Interviewer: The target is a thioesterase domain-containing protein from Gammaproteobacteria: MNWQDIKQPPFNDHLGVKIDEWQEGRVVISVTVLPEHLNSHGVPHGGFITTLIDIAGSYCGLYCPYPNRRRKSLTLSLTTNFTGRAKTNQLTAIGKLTSSGHKIFYSYTEVYDSVGTLLATGQMTMRYQTGSEP

The starting nanobody is: QVQLVESGGGMVQPGGSLRLSCAASGFTFSLNDMHWVRRAPGKGPEWVSTIDAVDGFISYADSVEGRFTISRDNAKNTLYLQMNSLKPEDTALYYCAKESDNFLGEPLKYWGQGTQVTVSS

Folding the sequences together gives this model.
Amino acid sequence: MNWQDIKQPPFNDHLGVKIDEWQEGRVVISVTVLPEHLNSHGVPHGGFITTLIDIAGSYCGLYCPYPNRRRKSLTLSLTTNFTGRAKTNQLTAIGKLTSSGHKIFYSYTEVYDSVGTLLATGQMTMRYQTGSEP
Amino acid sequence: QVQLVESGGGMVQPGGSLRLSCAASGFTFSLNDMHWVRRAPGKGPEWVSTIDAVDGFISYADSVEGRFTISRDNAKNTLYLQMNSLKPEDTALYYCAKESDNFLGEPLKYWGQGTQVTVSS
């Protein structure tokens, strides 16, 4: 159950995503915004923020308490509402499981900067890979 | 065009061993997670094991952990299941399987014809 030893997918590592908290139904991730993550207005690209929602919205349903098991899923739907501009370069995404069945789970994610600005919210529908259902 | 062909089944006494193979074609084998699933007489499908394509992480059903070993050879497009310490309850038709490319369909859409494993004294 030591999630701190879990290896993330290469894409998530490439983006510098850190897992700050992880428990059944909830995850907190963080990232430092770099110049290559910015859009032409000098703020985090909408796609970068959406990627954080995808990651947190997935991870919150993938907490596995068993060390020789793991949950894996694929995204069926992802919707992002952008609500504000980042004022700092440290972002946090908080993903929460909203409902779960045997194969399908739904999640809700909020993205904030380090001074509490809400940047976006997102909803996801996910499907567990066979053999990794909770 | 996806094809999965299982082989290596047979009859064996309790405590014996068998090695199953699955020849895959019609898709990029090395990019796909691969699964073993079995169907015992009178029962529905039971997931047995998965090997992930990206990081090679391996999972087993509780009923086979410690006795079965999944592996893959990406150069030969072949999936394997080494089955040791076989028990009568392992008697089943064993399939290798691939997840559907269509997210709206059955998750394990692609199956072979299966290979029969019979564990009996």
């Amino acid at each position: 159950m030591n999630w701190q030893d879990i290896k993330q997918p290469p894409f998530n590592d490439h983006l510098g995503v850190k897992i700050d908290e992880w428990q059944e139904g909830r995850v907190v991730i963080s990232v430092t915004v770099l110049p290559e993550h910015l859009n032409s207005h000098g703020v985090p690209h909408g796609g970068f923020i959406t990627t954080l929602i995808d990651i947190a919205g997935s991870y919150c349903g993938l907490y596995c308490p068993y060390p020789n098991r793991r949950r894996k899923s694929l995204t069926l739907s992802l919707t992002t509402n952008f609500t504000g501009r980042a004022k700092t370069n440290q972002l946090t995404a908080i993903g929460k499981l909203t409902s779960s069945g045997h194969k399908i789970f739904y999640s809700y994610t909020e993205v904030y900067d380090s001074v509490g600005t809400l940047l976006a919210t997102g909803q996801m529908t996910m499907r567990y890979q066979t053999g990794s259902e909770p | 065009q996806v094809q999965l062909v299982e082989s290596g089944g047979g009859m064996v006494q309790p405590g014996g061993s068998l090695r199953l193979s699955c020849a895959a074609s019609g898709f990029t084998f090395s990019l796909n997670d691969m699964h073993w699933v079995r169907r015992a007489p009178g029962k529905g499908p039971e997931w047995v094991s998965t090997i992930d394509a990206v990081d090679g992480f391996i999972s087993y059903a509780d009923s086979v952990e410690g006795r079965f070993t999944i592996s893959r050879d990406n150069a030969k497009n072949t999936l394997y299941l080494q089955m040791n310490s076989l028990k009568p309850e392992d008697t089943a038709l064993y399939y290798c399987a691939k997840e559907s490319d269509n997210f709206l369909g059955e998750p394990l859409k692609y199956w072979g014809q299966g290979t029969q494993v019979t564990v009996s004294s």

Designer: All the structures and binding outcomes discussed here are computed, and none is measured.

Interviewer: The first variant is D33W/L108Y. The binder's D33, in CDR1, forms a salt bridge with target K72 and a hydrogen bond with Q129, while its L108, in CDR3, rests against target T130. Is the pair expected to enhance or reduce affinity?

Designer: It is expected to reduce it greatly. No reliable bound arrangement emerges. Lost charge pairing or crowding by the larger rings could be responsible, but neither change is isolated.

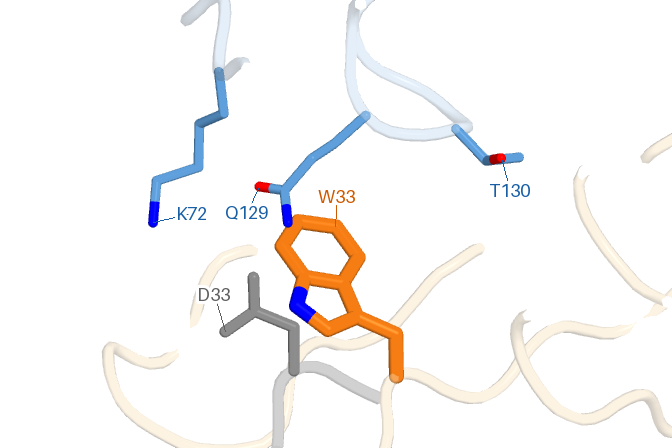
D33W, with the old side chain in gray, the new one in orange, and target K72, Q129 and T130 in blue. Only one of the repeated predictions is pictured each time, with dashes for its possible hydrogen bonds; a bond that most other predictions lack is treated as absent in the text.

Interviewer: The binder's F57, in CDR2, lies against target R69 and R70. Does F57D improve predicted binding?

Designer: No, it makes it worse, and the binder's placement becomes uncertain. An aromatic ring offers arginines a broad surface to lie on, which a small acid probably cannot replace despite its complementary charge.

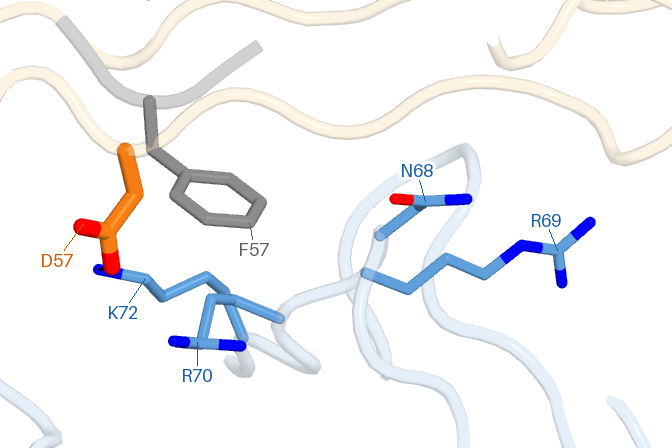
F57D beside target N68, R69, R70 and K72.

Interviewer: F57E/E99Q replaces that same ring along with CDR3's E99, which hydrogen-bonds to target T130. Would this variant lose grip?

Designer: Yes, its predicted grip loosens sharply. There is no dependable structure to inspect. Losing the ring may hurt again, though neutralizing E99 could also contribute.

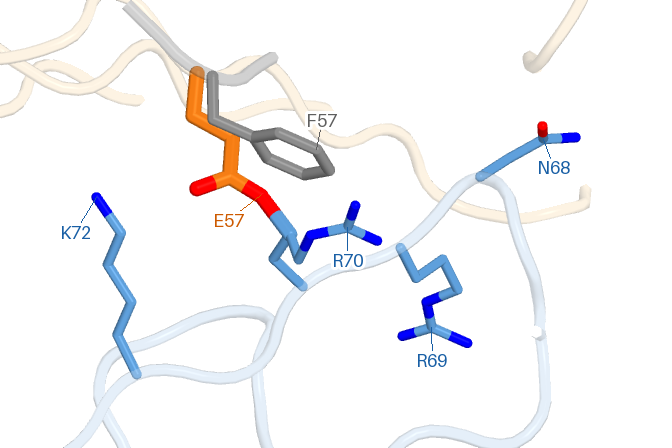
F57E near target N68, R69, R70 and K72.

Interviewer: F57Y/F103Y adds hydroxyls to the ring at 57 and to CDR3's F103, which sits on target L74 and L76 and bonds through its backbone to R127. Should we expect higher or lower affinity?

Designer: Neither, as the prediction is about the same, so the starting design remains our template, the best so far. Both tyrosines keep the old contacts, and Y57 adds hydrogen bonds to the target backbone at N68 and R69, with no net benefit.

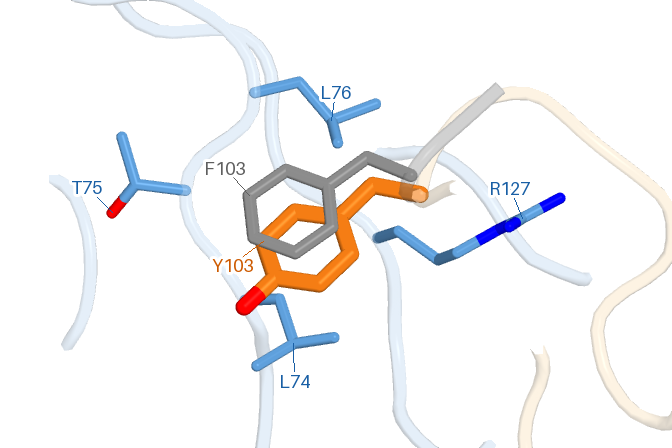
F103Y with target L74, T75, L76 and R127.

Interviewer: CDR2's D52 forms salt bridges with target R70 and K72. Does D52E improve binding?

Designer: No, predicted binding is worse, and the complex cannot be modelled with confidence. The charge is unchanged, so the extra methylene may carry the carboxylate beyond the spot where it meets both partners.

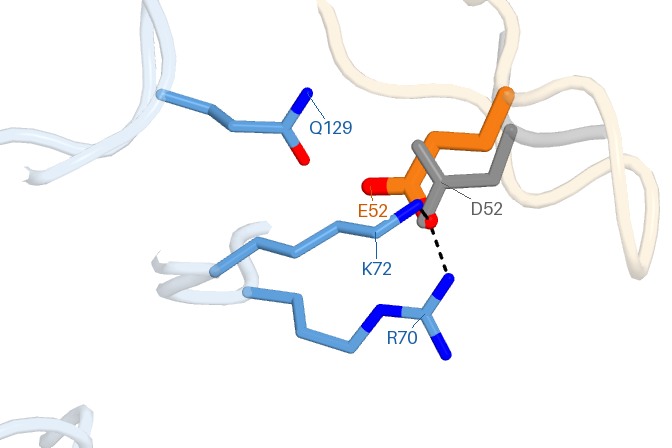
D52E alongside target R70, K72 and Q129.

Interviewer: CDR3's P107 leans on target K103. Would P107E loosen the binder's hold?

Designer: No, its hold is predicted to tighten, and this becomes the template. E107 forms a salt bridge with target K103, lies along Q129 and T130, and hydrogen-bonds to T130's side chain and backbone. The binder's E99 switches from target T130 to Q129, and its E65 gains a salt bridge with target R69. Glutamate probably helps by supplying charge and hydrogen-bond acceptors that proline's side chain lacks.

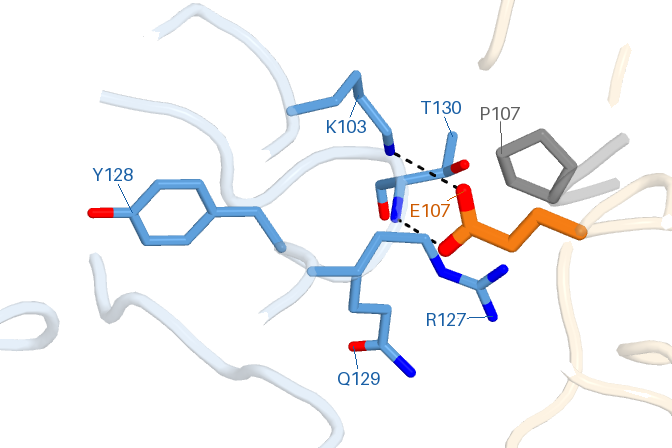
P107E among target K103, R127, Y128, Q129 and T130.

Interviewer: On this template, F57Y alone alters the ring against target R69 and R70. Is it expected to raise or lower affinity?

Designer: It is expected to lower it. Y57 still lies against both arginines and hydrogen-bonds to the target backbone at N68 and R70, so the contacts do not explain the loss.

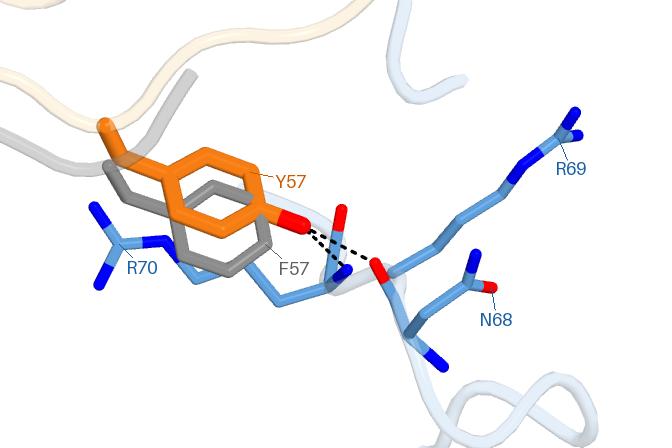
F57Y beside target N68, R69 and R70.

Interviewer: CDR2's V54 has no lasting target contact, and CDR3's G105 only grazes target R127. Does V54L/G105D improve binding?

Designer: Yes, predicted binding improves, and both changes join the template. L54 brushes target P10, while D105 still only grazes R127. A little hydrophobic contact or longer-range attraction to the arginine might help, but neither change can be credited alone.

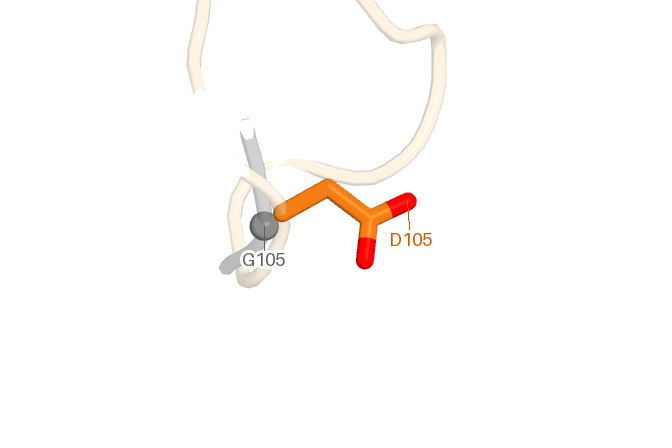
G105D, with no target residue near enough to be drawn.

Interviewer: F57Y/E107M alters the ring on the target arginines and replaces the glutamate that pairs with target K103 and bonds to T130. Would it lose grip?

Designer: Yes, the modelled grip is far weaker, with no trustworthy placement. F57Y was already unfavorable alone, and methionine cannot make glutamate's salt bridge, so both may contribute.

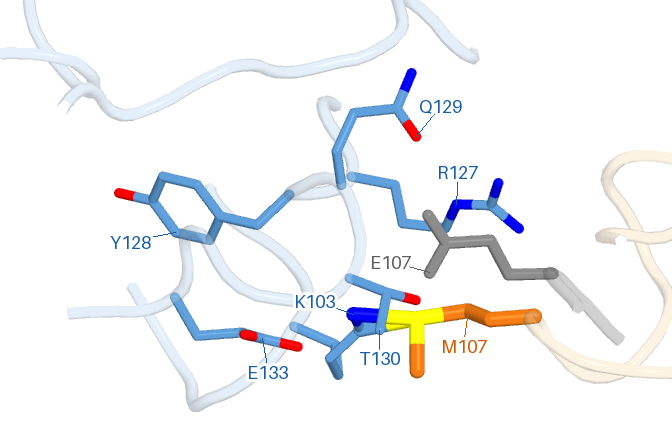
E107M with target K103, R127, Y128, Q129, T130 and E133.

Interviewer: CDR2's T50 makes only faint contact with target Q129 and T130. Is T50E expected to enhance or reduce affinity?

Designer: It is expected to reduce it greatly. E50 gains a salt bridge with target K72, but the binder's F103 loses target L76, and its E107 loses both the K103 bridge and its contact with R127. Accommodating the longer, charged side chain seems to disturb CDR3.

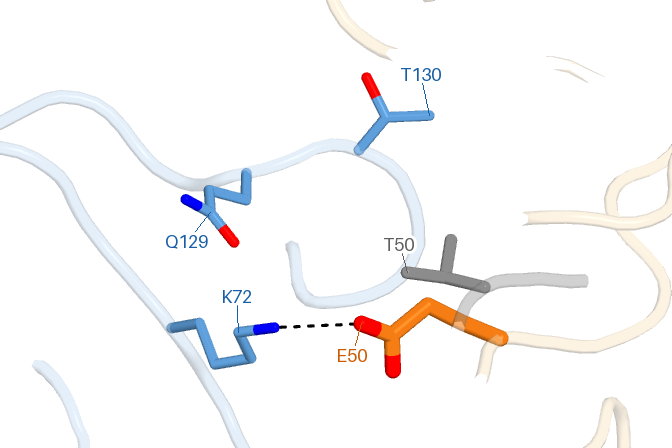
T50E near target K72, Q129 and T130.

Interviewer: L54D/E107A replaces the leucine brushing target P10 and the glutamate engaging target K103 and T130. Does it improve binding?

Designer: No, computed binding is far worse. D54 forms salt bridges with target R70 and K72, but A107 scarcely reaches K103 and T130, and the binder's E99 returns from target Q129 to T130. The new bridges apparently cannot make up for what the pair removes.

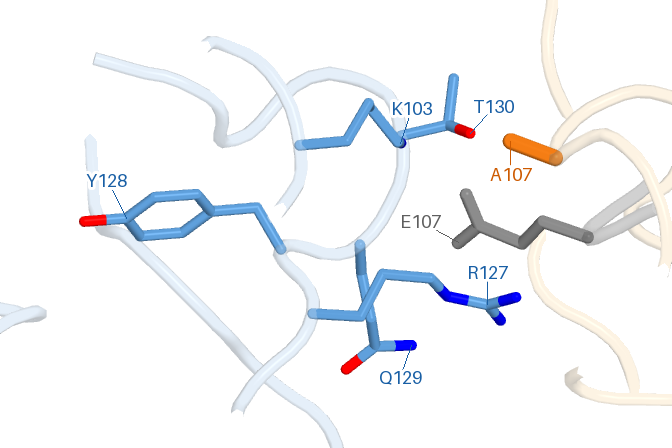
E107A among target K103, R127, Y128, Q129 and T130.

Interviewer: CDR2's D55 pairs with target R70, as the binder's E107 does with target K103. Would D55Y/E107L weaken the hold?

Designer: Yes, the predicted hold weakens severely, and no convincing complex results. Removing two acids that face basic residues is a plausible cause, though their shares cannot be separated.

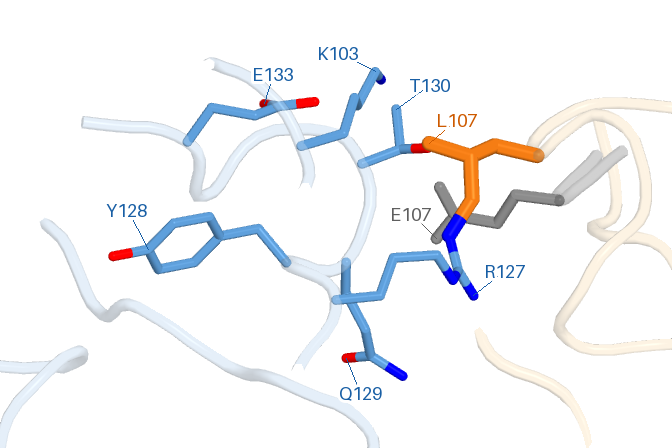
E107L beside target K103, R127, Y128, Q129, T130 and E133.

Interviewer: CDR2's I58 has no consistent target contact, and the binder's D105 just skims target R127. Should I58A/D105E raise or lower affinity?

Designer: It is expected to raise it, and the template takes both changes. A58 lightly touches target N68, E105 still just skims R127, and the binder's E107 no longer rests on R127. These contacts leave the gain unexplained.

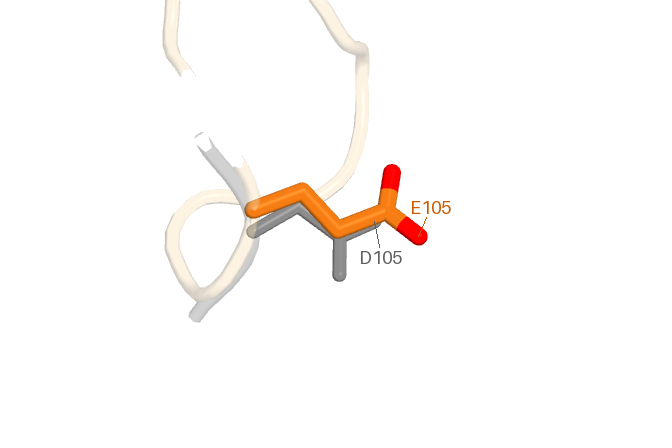
D105E, with no target residue within drawing range.

Interviewer: A58T replaces that alanine at the edge of target N68. Does it improve binding?

Designer: No, it is predicted to be roughly neutral, so A58 stays. T58 makes no persistent target contact, which suggests that the light touch on N68 matters little.

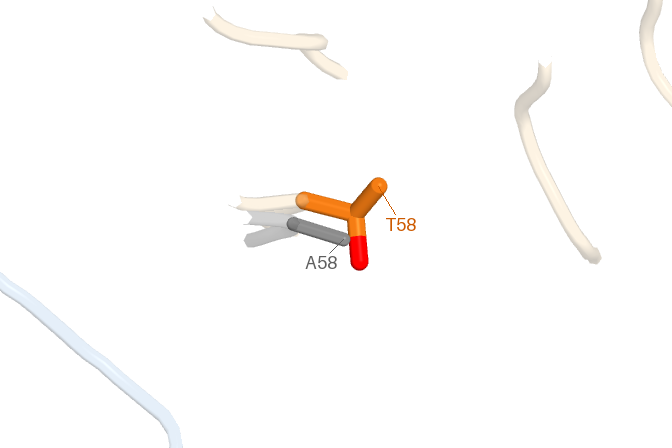
A58T, with no target residue close enough to show.

Interviewer: F57D/E105D replaces the ring on target R69 and R70 and shortens the acid skimming target R127. Would it lose grip?

Designer: Yes, its computed grip loosens greatly. D57 forms salt bridges with target R70 and K72, but the binder shifts and its D33 loses the bridge to K72. The new acid may compete for an occupied partner, and E105D may add to the loss.

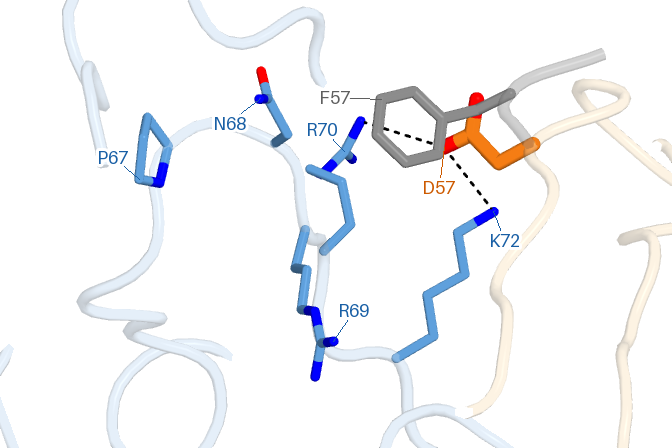
F57D with target P67, N68, R69, R70 and K72.

Interviewer: D55V/E105G removes the acid paired with target R70 and the one near target R127. Is it expected to enhance or reduce affinity?

Designer: A large reduction is expected. V55 rests against target K7, G105 hardly reaches R127, and the binder's D52 also loses its bridge to R70, although its S59 gains a hydrogen bond to that arginine's backbone. Losing both bridges to R70 probably matters, but the changes are not separated.

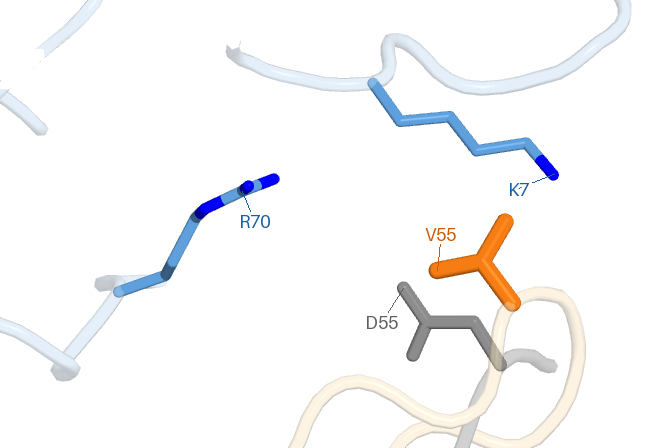
D55V near target K7 and R70.

Interviewer: Which design comes out best overall?

Designer: The one carrying V54L/I58A/G105E/P107E. It is predicted to bind far better than the start, with moderate confidence in its modelled interface. Its sequence is: QVQLVESGGGMVQPGGSLRLSCAASGFTFSLNDMHWVRRAPGKGPEWVSTIDALDGFASYADSVEGRFTISRDNAKNTLYLQMNSLKPEDTALYYCAKESDNFLEEELKYWGQGTQVTVSS

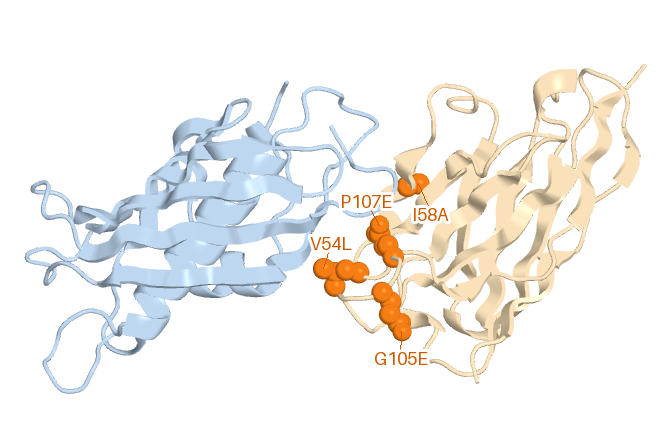
The whole final complex, with the target in pale blue, the binder in pale orange, and side chains that differ from the start as orange spheres.

Interviewer: What does this target want from a binder?

Designer: The predictions favor precisely placed acids facing its basic loops. The binder's D33, D52 and D55 engage target R70 and K72 between them, its D62 meets target R69, and its E107 links target K103 and T130. Position 52 prefers the shorter aspartate, and glutamate at 107 is the only improvement isolated as a single change.

They also favor keeping the binder's F57 against target R69 and R70, and an aromatic ring at 103 on target L74 and L76. The binder's H35, W47, E99 and L108 cover the target stretch from Q129 to G131. At the margins, its L54, a small residue at 58 and E105 accompany gains, though their individual roles are unclear.

The predictions argue against acids at binder positions 50 and 57, and give no support to tyrosine at 57. Every variant that strips the charge from 33, 55 or 107 also fares badly, always alongside another change. An added salt bridge is no guarantee of better predicted binding, particularly when existing ones are lost with it.